# Nanobody substitutions against a cyanovirin-N domain-containing protein

The target is a cyanovirin-N domain-containing protein from Purpureocillium.

Target sequence: MLPVTLTPTAMLGLFAAAAAQLTSQCQFVRFSPGFDPNDPISYTARCARVPGEPAEVCSELRLEHCFTNNDGSLGAAIDDNAERFTSSCPSCNVDSSGTIMFCICERLSKSYVYTSIRLGDFITVHDGLLACTTTVARQISECPVSWIGGPPRRRHFVG

Starting nanobody, numbered sequentially rather than by an antibody scheme: QVQLVESVGGLVQPGDSLRLSCAASGPGVRIYGMAWFRQVPGKEREFVSHIMWDGKTFYADSVEGRFTISRDSAKRTVYLQMNTLAPEDTAAYYCAAQYSYYSSGGDPKYKWSWGQGTLVTVSS

Predicted structure:
């Protein structure tokens, strides 16, 4: 429940440390672009509860309230009252390491641009759970297997 | 894994048209969308056009009205019809595909793959 209290504006010189949290504490597992209503836009990672310690938590962070589209530029949502960026950014993906999210976003001019945001600048880790300013991830008991990351887990597929 | 093969580009004059194609191949993948990007040396890669699995199309402001993206889903091929070409359209054009596949663990993985690029030169 408790979100990380550090914000980018309050910790300007230390915001690089928040980016280090995601990449240093977590192993990217899976990104869903939200093309299936039963699989909304989300980011899943296995993160250490404490930096450098072996105990890990797998969590899934719903992203629709984490970001906003400001005239074709992605930014962090400050609260959950903001319109979901997915309404104007119909196609999003992440790079292979799960570090940068790219989207095709509508500008106020109604044209589209390719824009990106570095996820680690806005996603933090608290006791192994991912969070953004507006949203705390839910813990997942069986982490989906990632070919890029950790060891495979047994398949559990719901059709 | 998806492999993308772009058509040969070309050298054309201002006002000419050119059609690019890109075929996606790979076993066991589902294509959710295909796109075109372009890059001029020394600049960042720029979005040109995107077509989604449901047929929706999206265009950058600089090409809307002049370029048309289309697809042949049976052949997993995307086309870019480029009309009224200008010197500013000179770039390496890259095809991209957004797709899913299953790996160990059962959940689908979502990726983008990029083609090798093809050069289009518009000169007087």
């Amino acid at each position: 429940m408790l979100p990380v209290t550090l914000t980018p504006t309050a910790m300007l010189g230390l915001f690089a440390a928040a980016a280090a949290q995601l990449t240093s504490q977590c192993q990217f597992v899976r990104f869903s672009p939200g093309f299936d209503p039963n699989d909304p836009i989300s980011y899943t990672a296995r993160c250490a509860r404490v930096p450098g310690e072996p105990a890990e938590v797998c969590s899934e962070l719903r992203l629709e309230h984490c970001f906003t589209n400001n005239d074709g530029s992605l930014g962090a949502a400050i609260d959950d009252n903001a319109e979901r960026f997915t309404s104007s950014c119909p196609s999003c993906n992440v790079d292979s390491s799960g570090t940068i999210m790219f989207c095709i976003c509508e500008r106020l001019s109604k044209s589209y641009v390719y824009t990106s945001i570095r996820l680690g600048d806005f996603i933090t880790v608290h006791d192994g759970l991912l969070a953004c300013t507006t949203t705390v991830a839910r813990q997942i008991s069986e982490c989906p297997v990632s070919w890029i990351g950790g060891p495979p887990r047994r398949r559990h597929f719901v059709g | 894994q998806v492999q993308l093969v772009e058509s040969v580009g070309g050298l054309v004059q201002p006002g000419d048209s050119l059609r690019l194609s890109c075929a996606a191949s790979g076993p066991g993948v589902r294509i959710y969308g295909m796109a075109w990007f372009r890059q001029v040396p020394g600049k960042e890669r720029e979005f040109v056009s995107h077509i989604m699995w449901d047929g929706k199309t999206f265009y950058a402001d600089s090409v809307e009205g002049r370029f048309t993206i289309s697809r042949d889903s049976a052949k997993r091929t995307v086309y870019l019809q480029m009309n009224t070409l200008a010197p500013e359209d000179t770039a390496a054009y890259y095809c991209a595909a957004q797709y899913s596949y299953y790996s160990s663990g059962g959940d689908p993985k979502y990726k983008w793959s990029w083609g090798q690029g093809t050069l289009v030169t518009v000169s007087s």

All structures and binding effects described here are computed, and none has been measured.

## M52N, G105D and W112L

Judged against the running best, initially the starting nanobody, M52N with G105D and W112L confers greatly diminished predicted binding. Originally, M52 in CDR2 rests against target F35 and S91. In CDR3, W112 lies against target N93, while G105 only grazes target V145 and R153. The mutant has no reliable modelled pose. Shrinking two large side chains may strip away useful surface, but the blame cannot be assigned to one substitution.

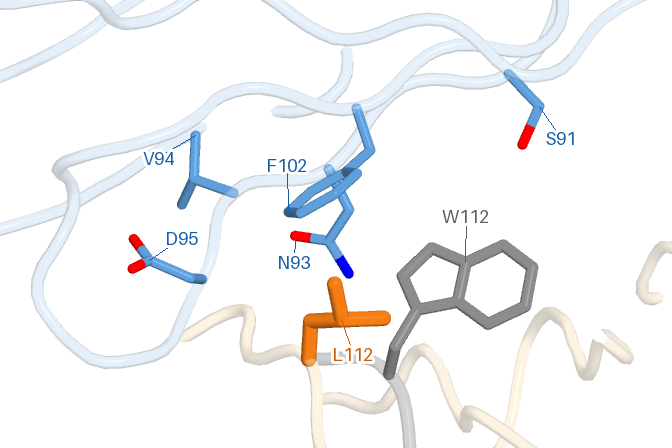
W112L near target S91, N93 and F102, with the old side chain in gray, the new one in orange and target residues in blue. Here and below, any dashes link polar atoms that lie close in one sampled model; the text counts only contacts that most of the models share.

## F58I, G105P and G106A

With F58I, G105P and G106A, the binder likely ranks far below the running best. The ring of F58 in CDR2 sits against target P90 and Y112, whereas the two CDR3 glycines make little or no contact. No dependable pose emerges for the mutant. Losing the ring could matter, as could stiffening a flexible loop, and this combination cannot separate them.

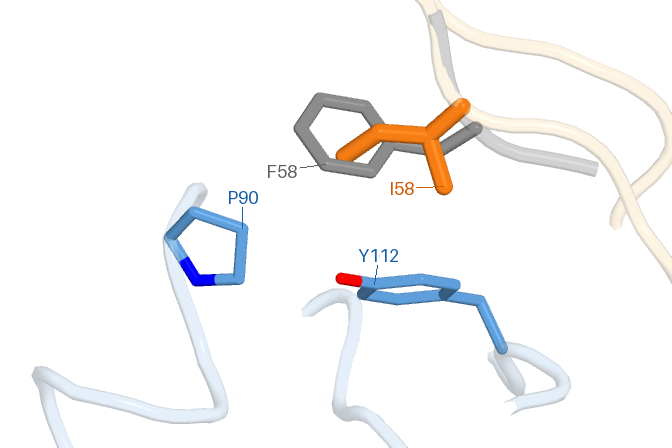
F58I beside target P90 and Y112.

## M52I, S103D and G106S

The predicted interaction between the target and the M52I, S103D, G106S mutant suffers. Where M52 meets target F35 and S91, isoleucine only brushes S91. In CDR3, position 103 trades a faint contact with target W147 for one with P152, and position 106 still finds no steady partner. The pose shifts, and binder Q98 loses its contact with target N93. Contact seems to be given up with little in return.

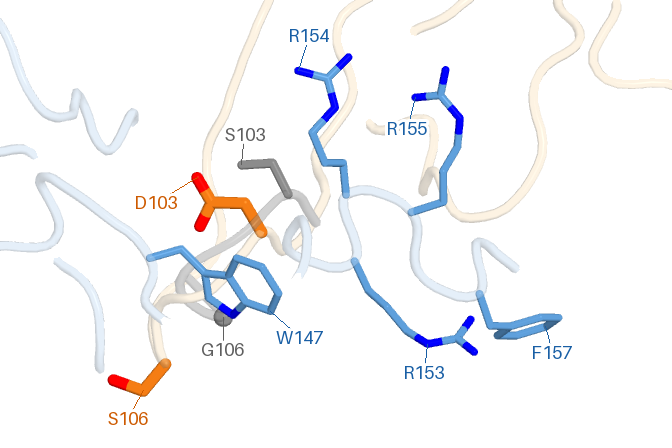
S103D and G106S with target W147, R153, R155 and F157.

## Y110P

Judged against the running best, Y110P is predicted to diminish binding sharply. Y110 in CDR3 lies against target S32 and P33, where a strand runs into a loop. With proline, the binder cannot be placed with confidence. Tyrosine offers a broad, flat face, and losing it is a plausible cause, although proline also restricts the backbone.

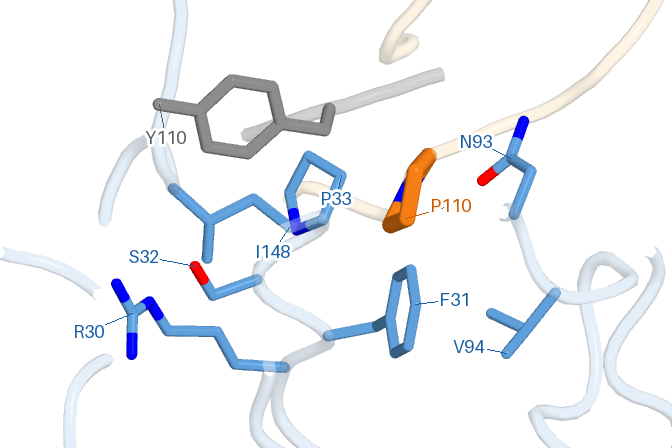
Y110P near target S32 and P33.

## Q98Y

With Q98Y, the binder likely ranks below the running best. Q98 in CDR3 contacts target F35 and N93 and hydrogen-bonds to target S91 and the backbone of C92. Tyrosine keeps the backbone bond and spreads across target P33, F35, C92 and N93, but loses the bond to S91. The added surface apparently does not make up for the fit of glutamine's amide, which can both donate and accept hydrogen bonds.

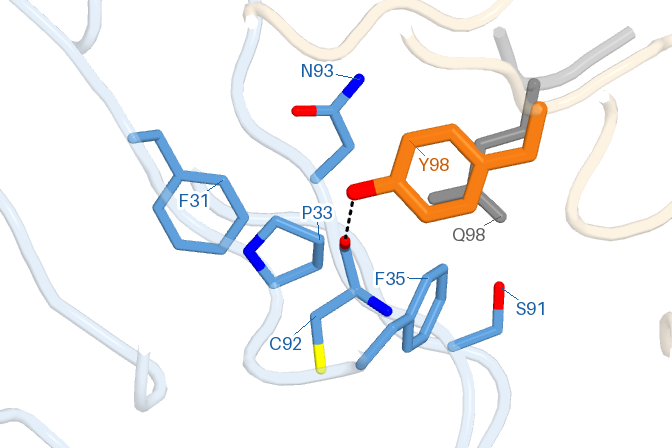
Q98Y among target P33, F35, S91, C92 and N93.

## G106L

The modelled interaction with the G106L mutant is essentially unaffected. The CDR3 glycine has no steady partner, and leucine merely skims target R153. Elsewhere, binder K111 gains a backbone hydrogen bond to target N93, while binder W53 loses contact with target F35 and binder Q98 with target N93. These changes may roughly cancel, and the starting design remains the running best.

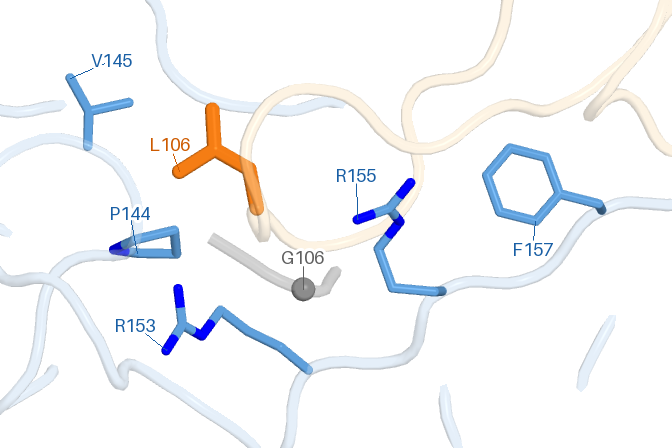
G106L with target V145, R153 and R155.

## S104R

Judged against the running best, S104R confers no appreciable change in predicted binding. S104 in CDR3 lightly touches target V145 and W147. The pose shifts and arginine reaches along target W147, I148, G149 and G150, but just as lightly. This stretch has no acidic side chain, which may be why the charge earns nothing.

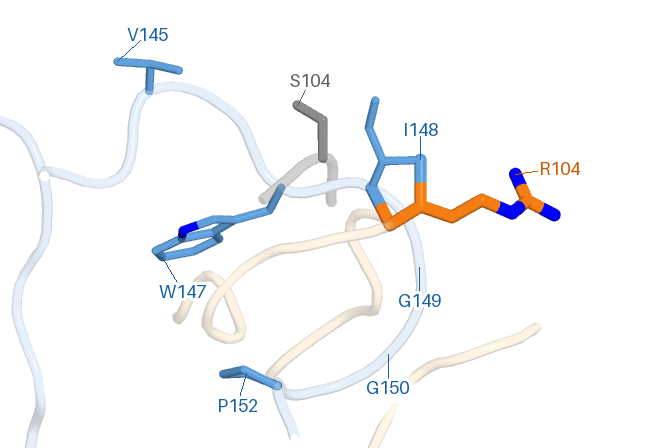
S104R alongside target W147, I148, G149 and G150.

## Y110K

With Y110K, the binder likely ranks far below the running best. The tyrosine's contact with target S32 and P33 gives way to a model with no trustworthy pose. Lysine leaves the backbone freer than proline does, yet fares similarly, which suggests that the missing ring is the shared problem.

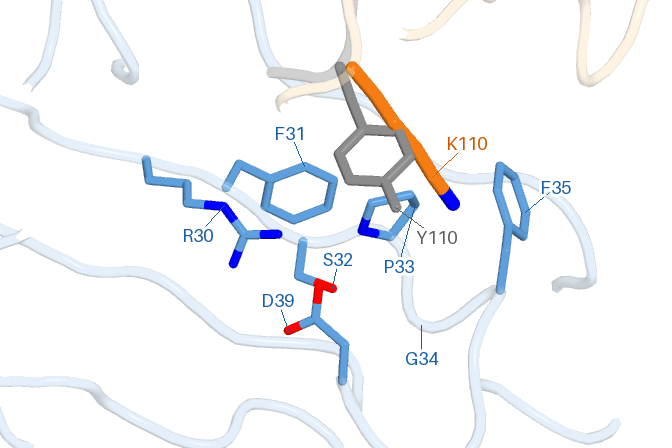
Y110K, with the mutant laid onto the earlier pose, near target S32, P33 and F35.

## K111R

The predicted interaction between the target and the K111R mutant is about the same. K111 in CDR3 has no persistent target contact, and arginine only grazes target I148. Exchanging one long, positive side chain for another seems to matter little where neither is closely engaged.

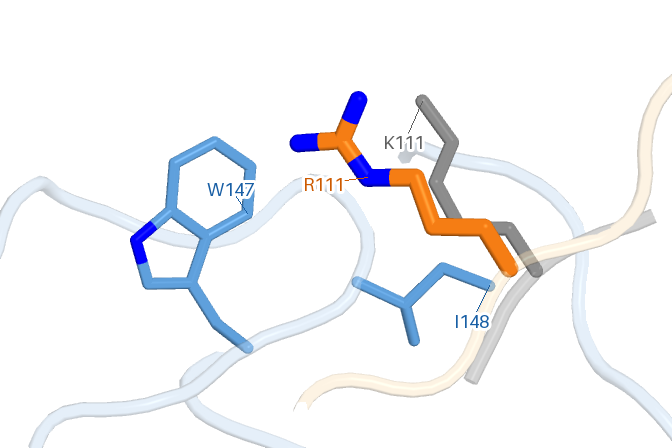
K111R near target W147 and I148.

## S104K, G106S and P108S

Judged against the running best, S104K with G106S and P108S confers diminished predicted binding. Position 104 loses its faint contacts with target V145 and W147, and S106 just reaches V145. More tellingly, the backbone of P108 in CDR3 hydrogen-bonds to target R30, whereas serine hardly meets that residue. The pose shifts, and binder D107 also loses R30. Proline may hold the loop in a useful shape, though its role is not isolated here.

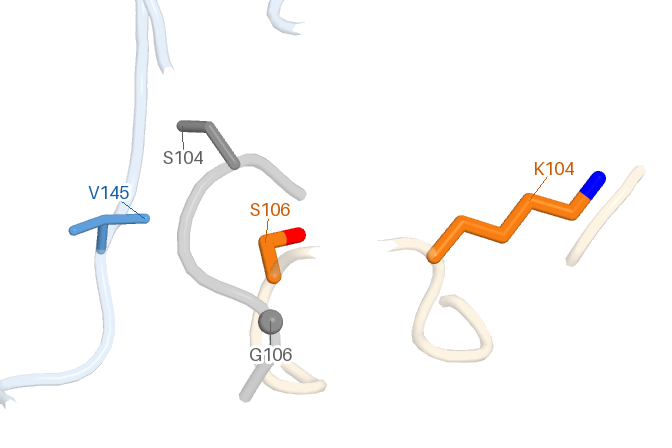
S104K and G106S near target V145, with the old binder laid onto the new pose.

## W112Q

With W112Q, the binder likely ranks far below the running best. Tryptophan lies firmly against target N93, while glutamine scarcely reaches it. As the pose shifts, binder H50 and Q98 both lose their hydrogen bonds to target S91, and Q98 leaves target F35. The bulky indole therefore seems to brace neighbouring contacts as well as making its own, which also fits the earlier mutant containing W112L.

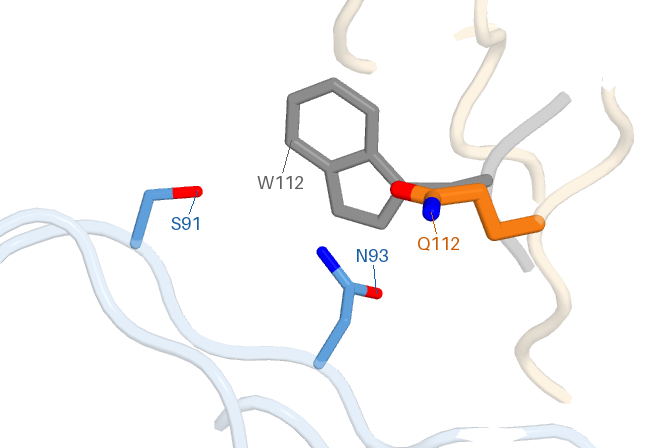
W112Q beside target S91 and N93.

## F58T, Y59D and S104Y

The predicted interaction with the F58T, Y59D, S104Y mutant suffers badly. In the running best, F58 covers target P90 and Y112, its CDR2 neighbour Y59 forms a backbone-to-backbone hydrogen bond with target Y112, and S104 is barely engaged. The mutant yields no credible pose. A small polar residue next to a new negative charge may unsettle the pairing with this target strand, but a contribution from S104Y cannot be excluded.

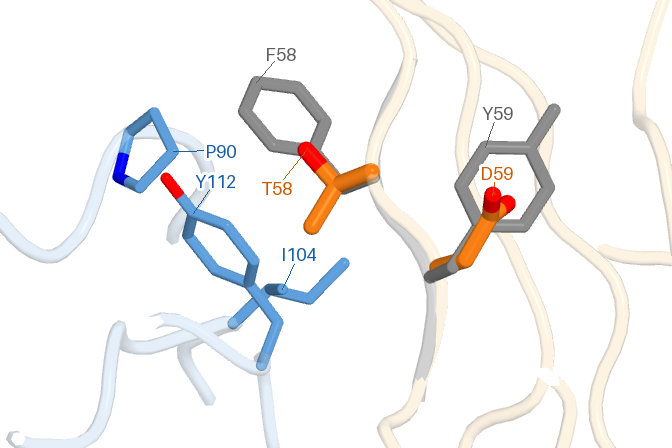
F58T and Y59D, with the mutant laid onto the earlier pose, near target P90, I104 and Y112.

## F58W

Judged against the running best, F58W confers greatly diminished predicted binding. Phenylalanine fits against target P90 and Y112, but with tryptophan the model settles on no convincing arrangement. Since this substitution stands alone, aromatic character is evidently not enough at position 58. The larger indole may be too bulky for the space.

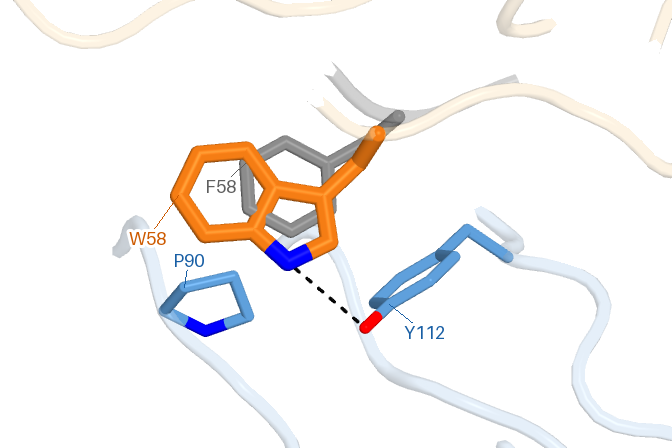
F58W next to target P90 and Y112.

## K109Y

With K109Y, the binder likely ranks above the running best. K109 in CDR3 only brushes target V29, V145 and S146. Tyrosine settles against target R30, V145 and S146 and hydrogen-bonds to the backbone of V145, although binder D107 loses its contact with R30. A rigid ring tipped with a hydroxyl plausibly suits this spot because it supplies both surface contact and a polar anchor. K109Y is carried forward into the running best.

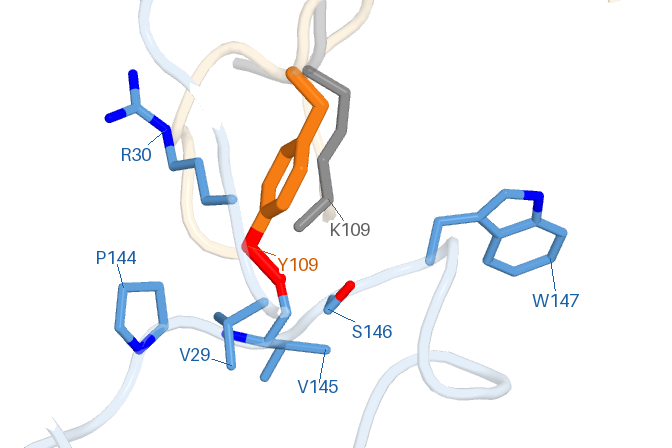
K109Y among target R30, V145, S146 and W147.

## S104P

The modelled interaction is largely unaffected when S104P is added to the K109Y design. Here S104 only skims target R155. Proline rests against target W147, a natural pairing of its ring with an aromatic face, but binder M52 loses contact with target S91. The gain and loss may offset each other, and S104P is not kept.

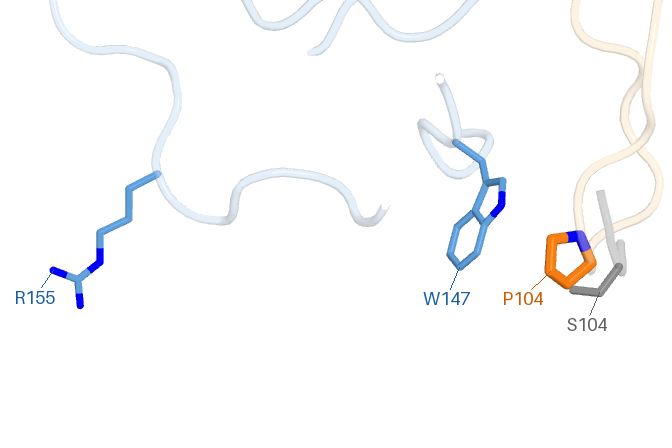
S104P with target W147 and R155.

## Y110R

Judged against the running best, Y110R is predicted to diminish binding severely. Y110 now lies against target F35 as well as S32 and P33, and arginine leaves the complex without a reliable pose. Even its flat guanidinium group does not stand in for tyrosine. Together with proline and lysine, this points to a preference for an uncharged aromatic ring.

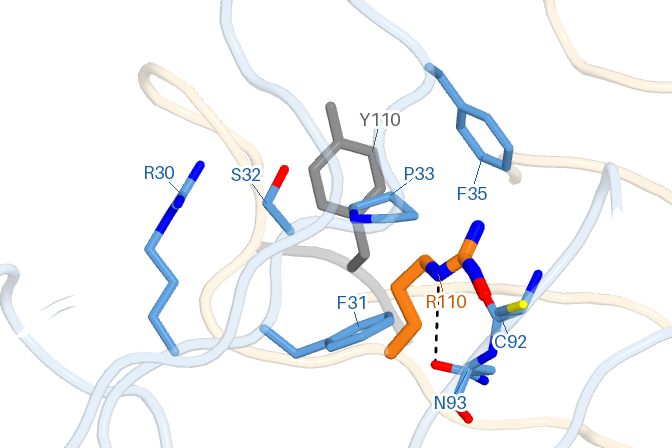
Y110R near target S32, P33 and F35.

## M52T, F58L and Y59F

With M52T, F58L and Y59F, the binder likely ranks above the running best. Position 52 moves from target F35 and S91 to P90, while leucine at 58 gives up P90 and keeps target Y112. F59 retains the backbone hydrogen bond to Y112, which needs no side-chain hydroxyl. The pose shifts, and binder W112 gains contact with target I104. The smaller CDR2 side chains may let the binder reseat, but no substitution can be credited alone. All three are carried forward.

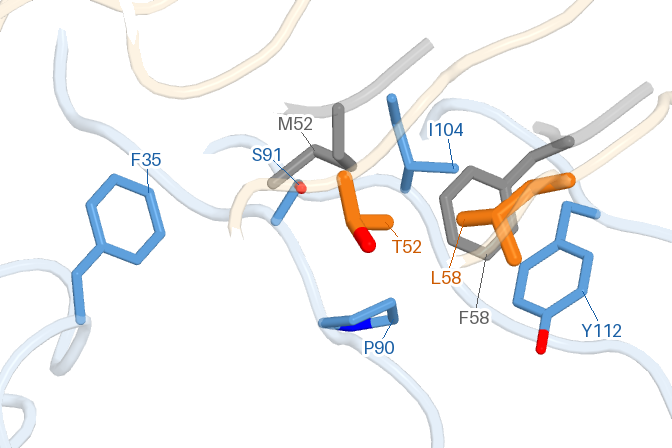
F58L and M52T with target F35, P90, S91, I104 and Y112.

## The final design

The best design combines M52T, F58L, Y59F and K109Y. Its predicted binding is far better than that of the starting nanobody, and its interface is modelled with confidence.

Final sequence: QVQLVESVGGLVQPGDSLRLSCAASGPGVRIYGMAWFRQVPGKEREFVSHITWDGKTLFADSVEGRFTISRDSAKRTVYLQMNTLAPEDTAAYYCAAQYSYYSSGGDPYYKWSWGQGTLVTVSS

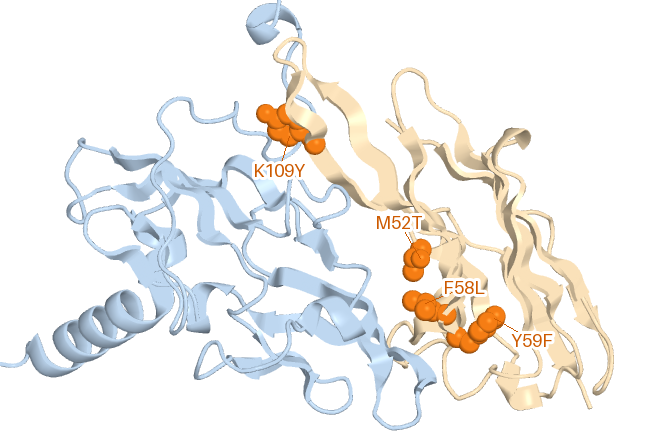
The final complex, with the target in pale blue, the binder in pale orange and the side chains that differ from the start as orange spheres.

## What this target wants from a binder

The predictions favor large aromatic side chains in CDR3. Binder Y110 covers target S32, P33 and F35, and binder W112 meets target N93, F102 and I104. Binder Y109 hydrogen-bonds to the backbone of target V145 and, in the final pose, joins binder Y101 and K111 around target W147.

Around CDR2, the predictions favor a moderately sized hydrophobic residue at 58 and an intact backbone bond from 59 to target Y112, with T52, L58 and F59 supported only as a set. Binder H50 hydrogen-bonds to target S91, and framework F37 and F47 cover target Y114, I104 and Y112, though these positions are not varied.

Binder Y32, W53 and Q98 gather around target F35. Glutamine is preferred to tyrosine at 98, although its original hydrogen bonds are absent from the final model. P108, whose backbone bonds to target R30, also looks worth keeping.

The predictions argue against proline or a positive charge at binder position 110, a smaller side chain at 112 and tryptophan at 58. The single substitutions tried at 104, 106 and 111 are tolerated but bring no computed gain.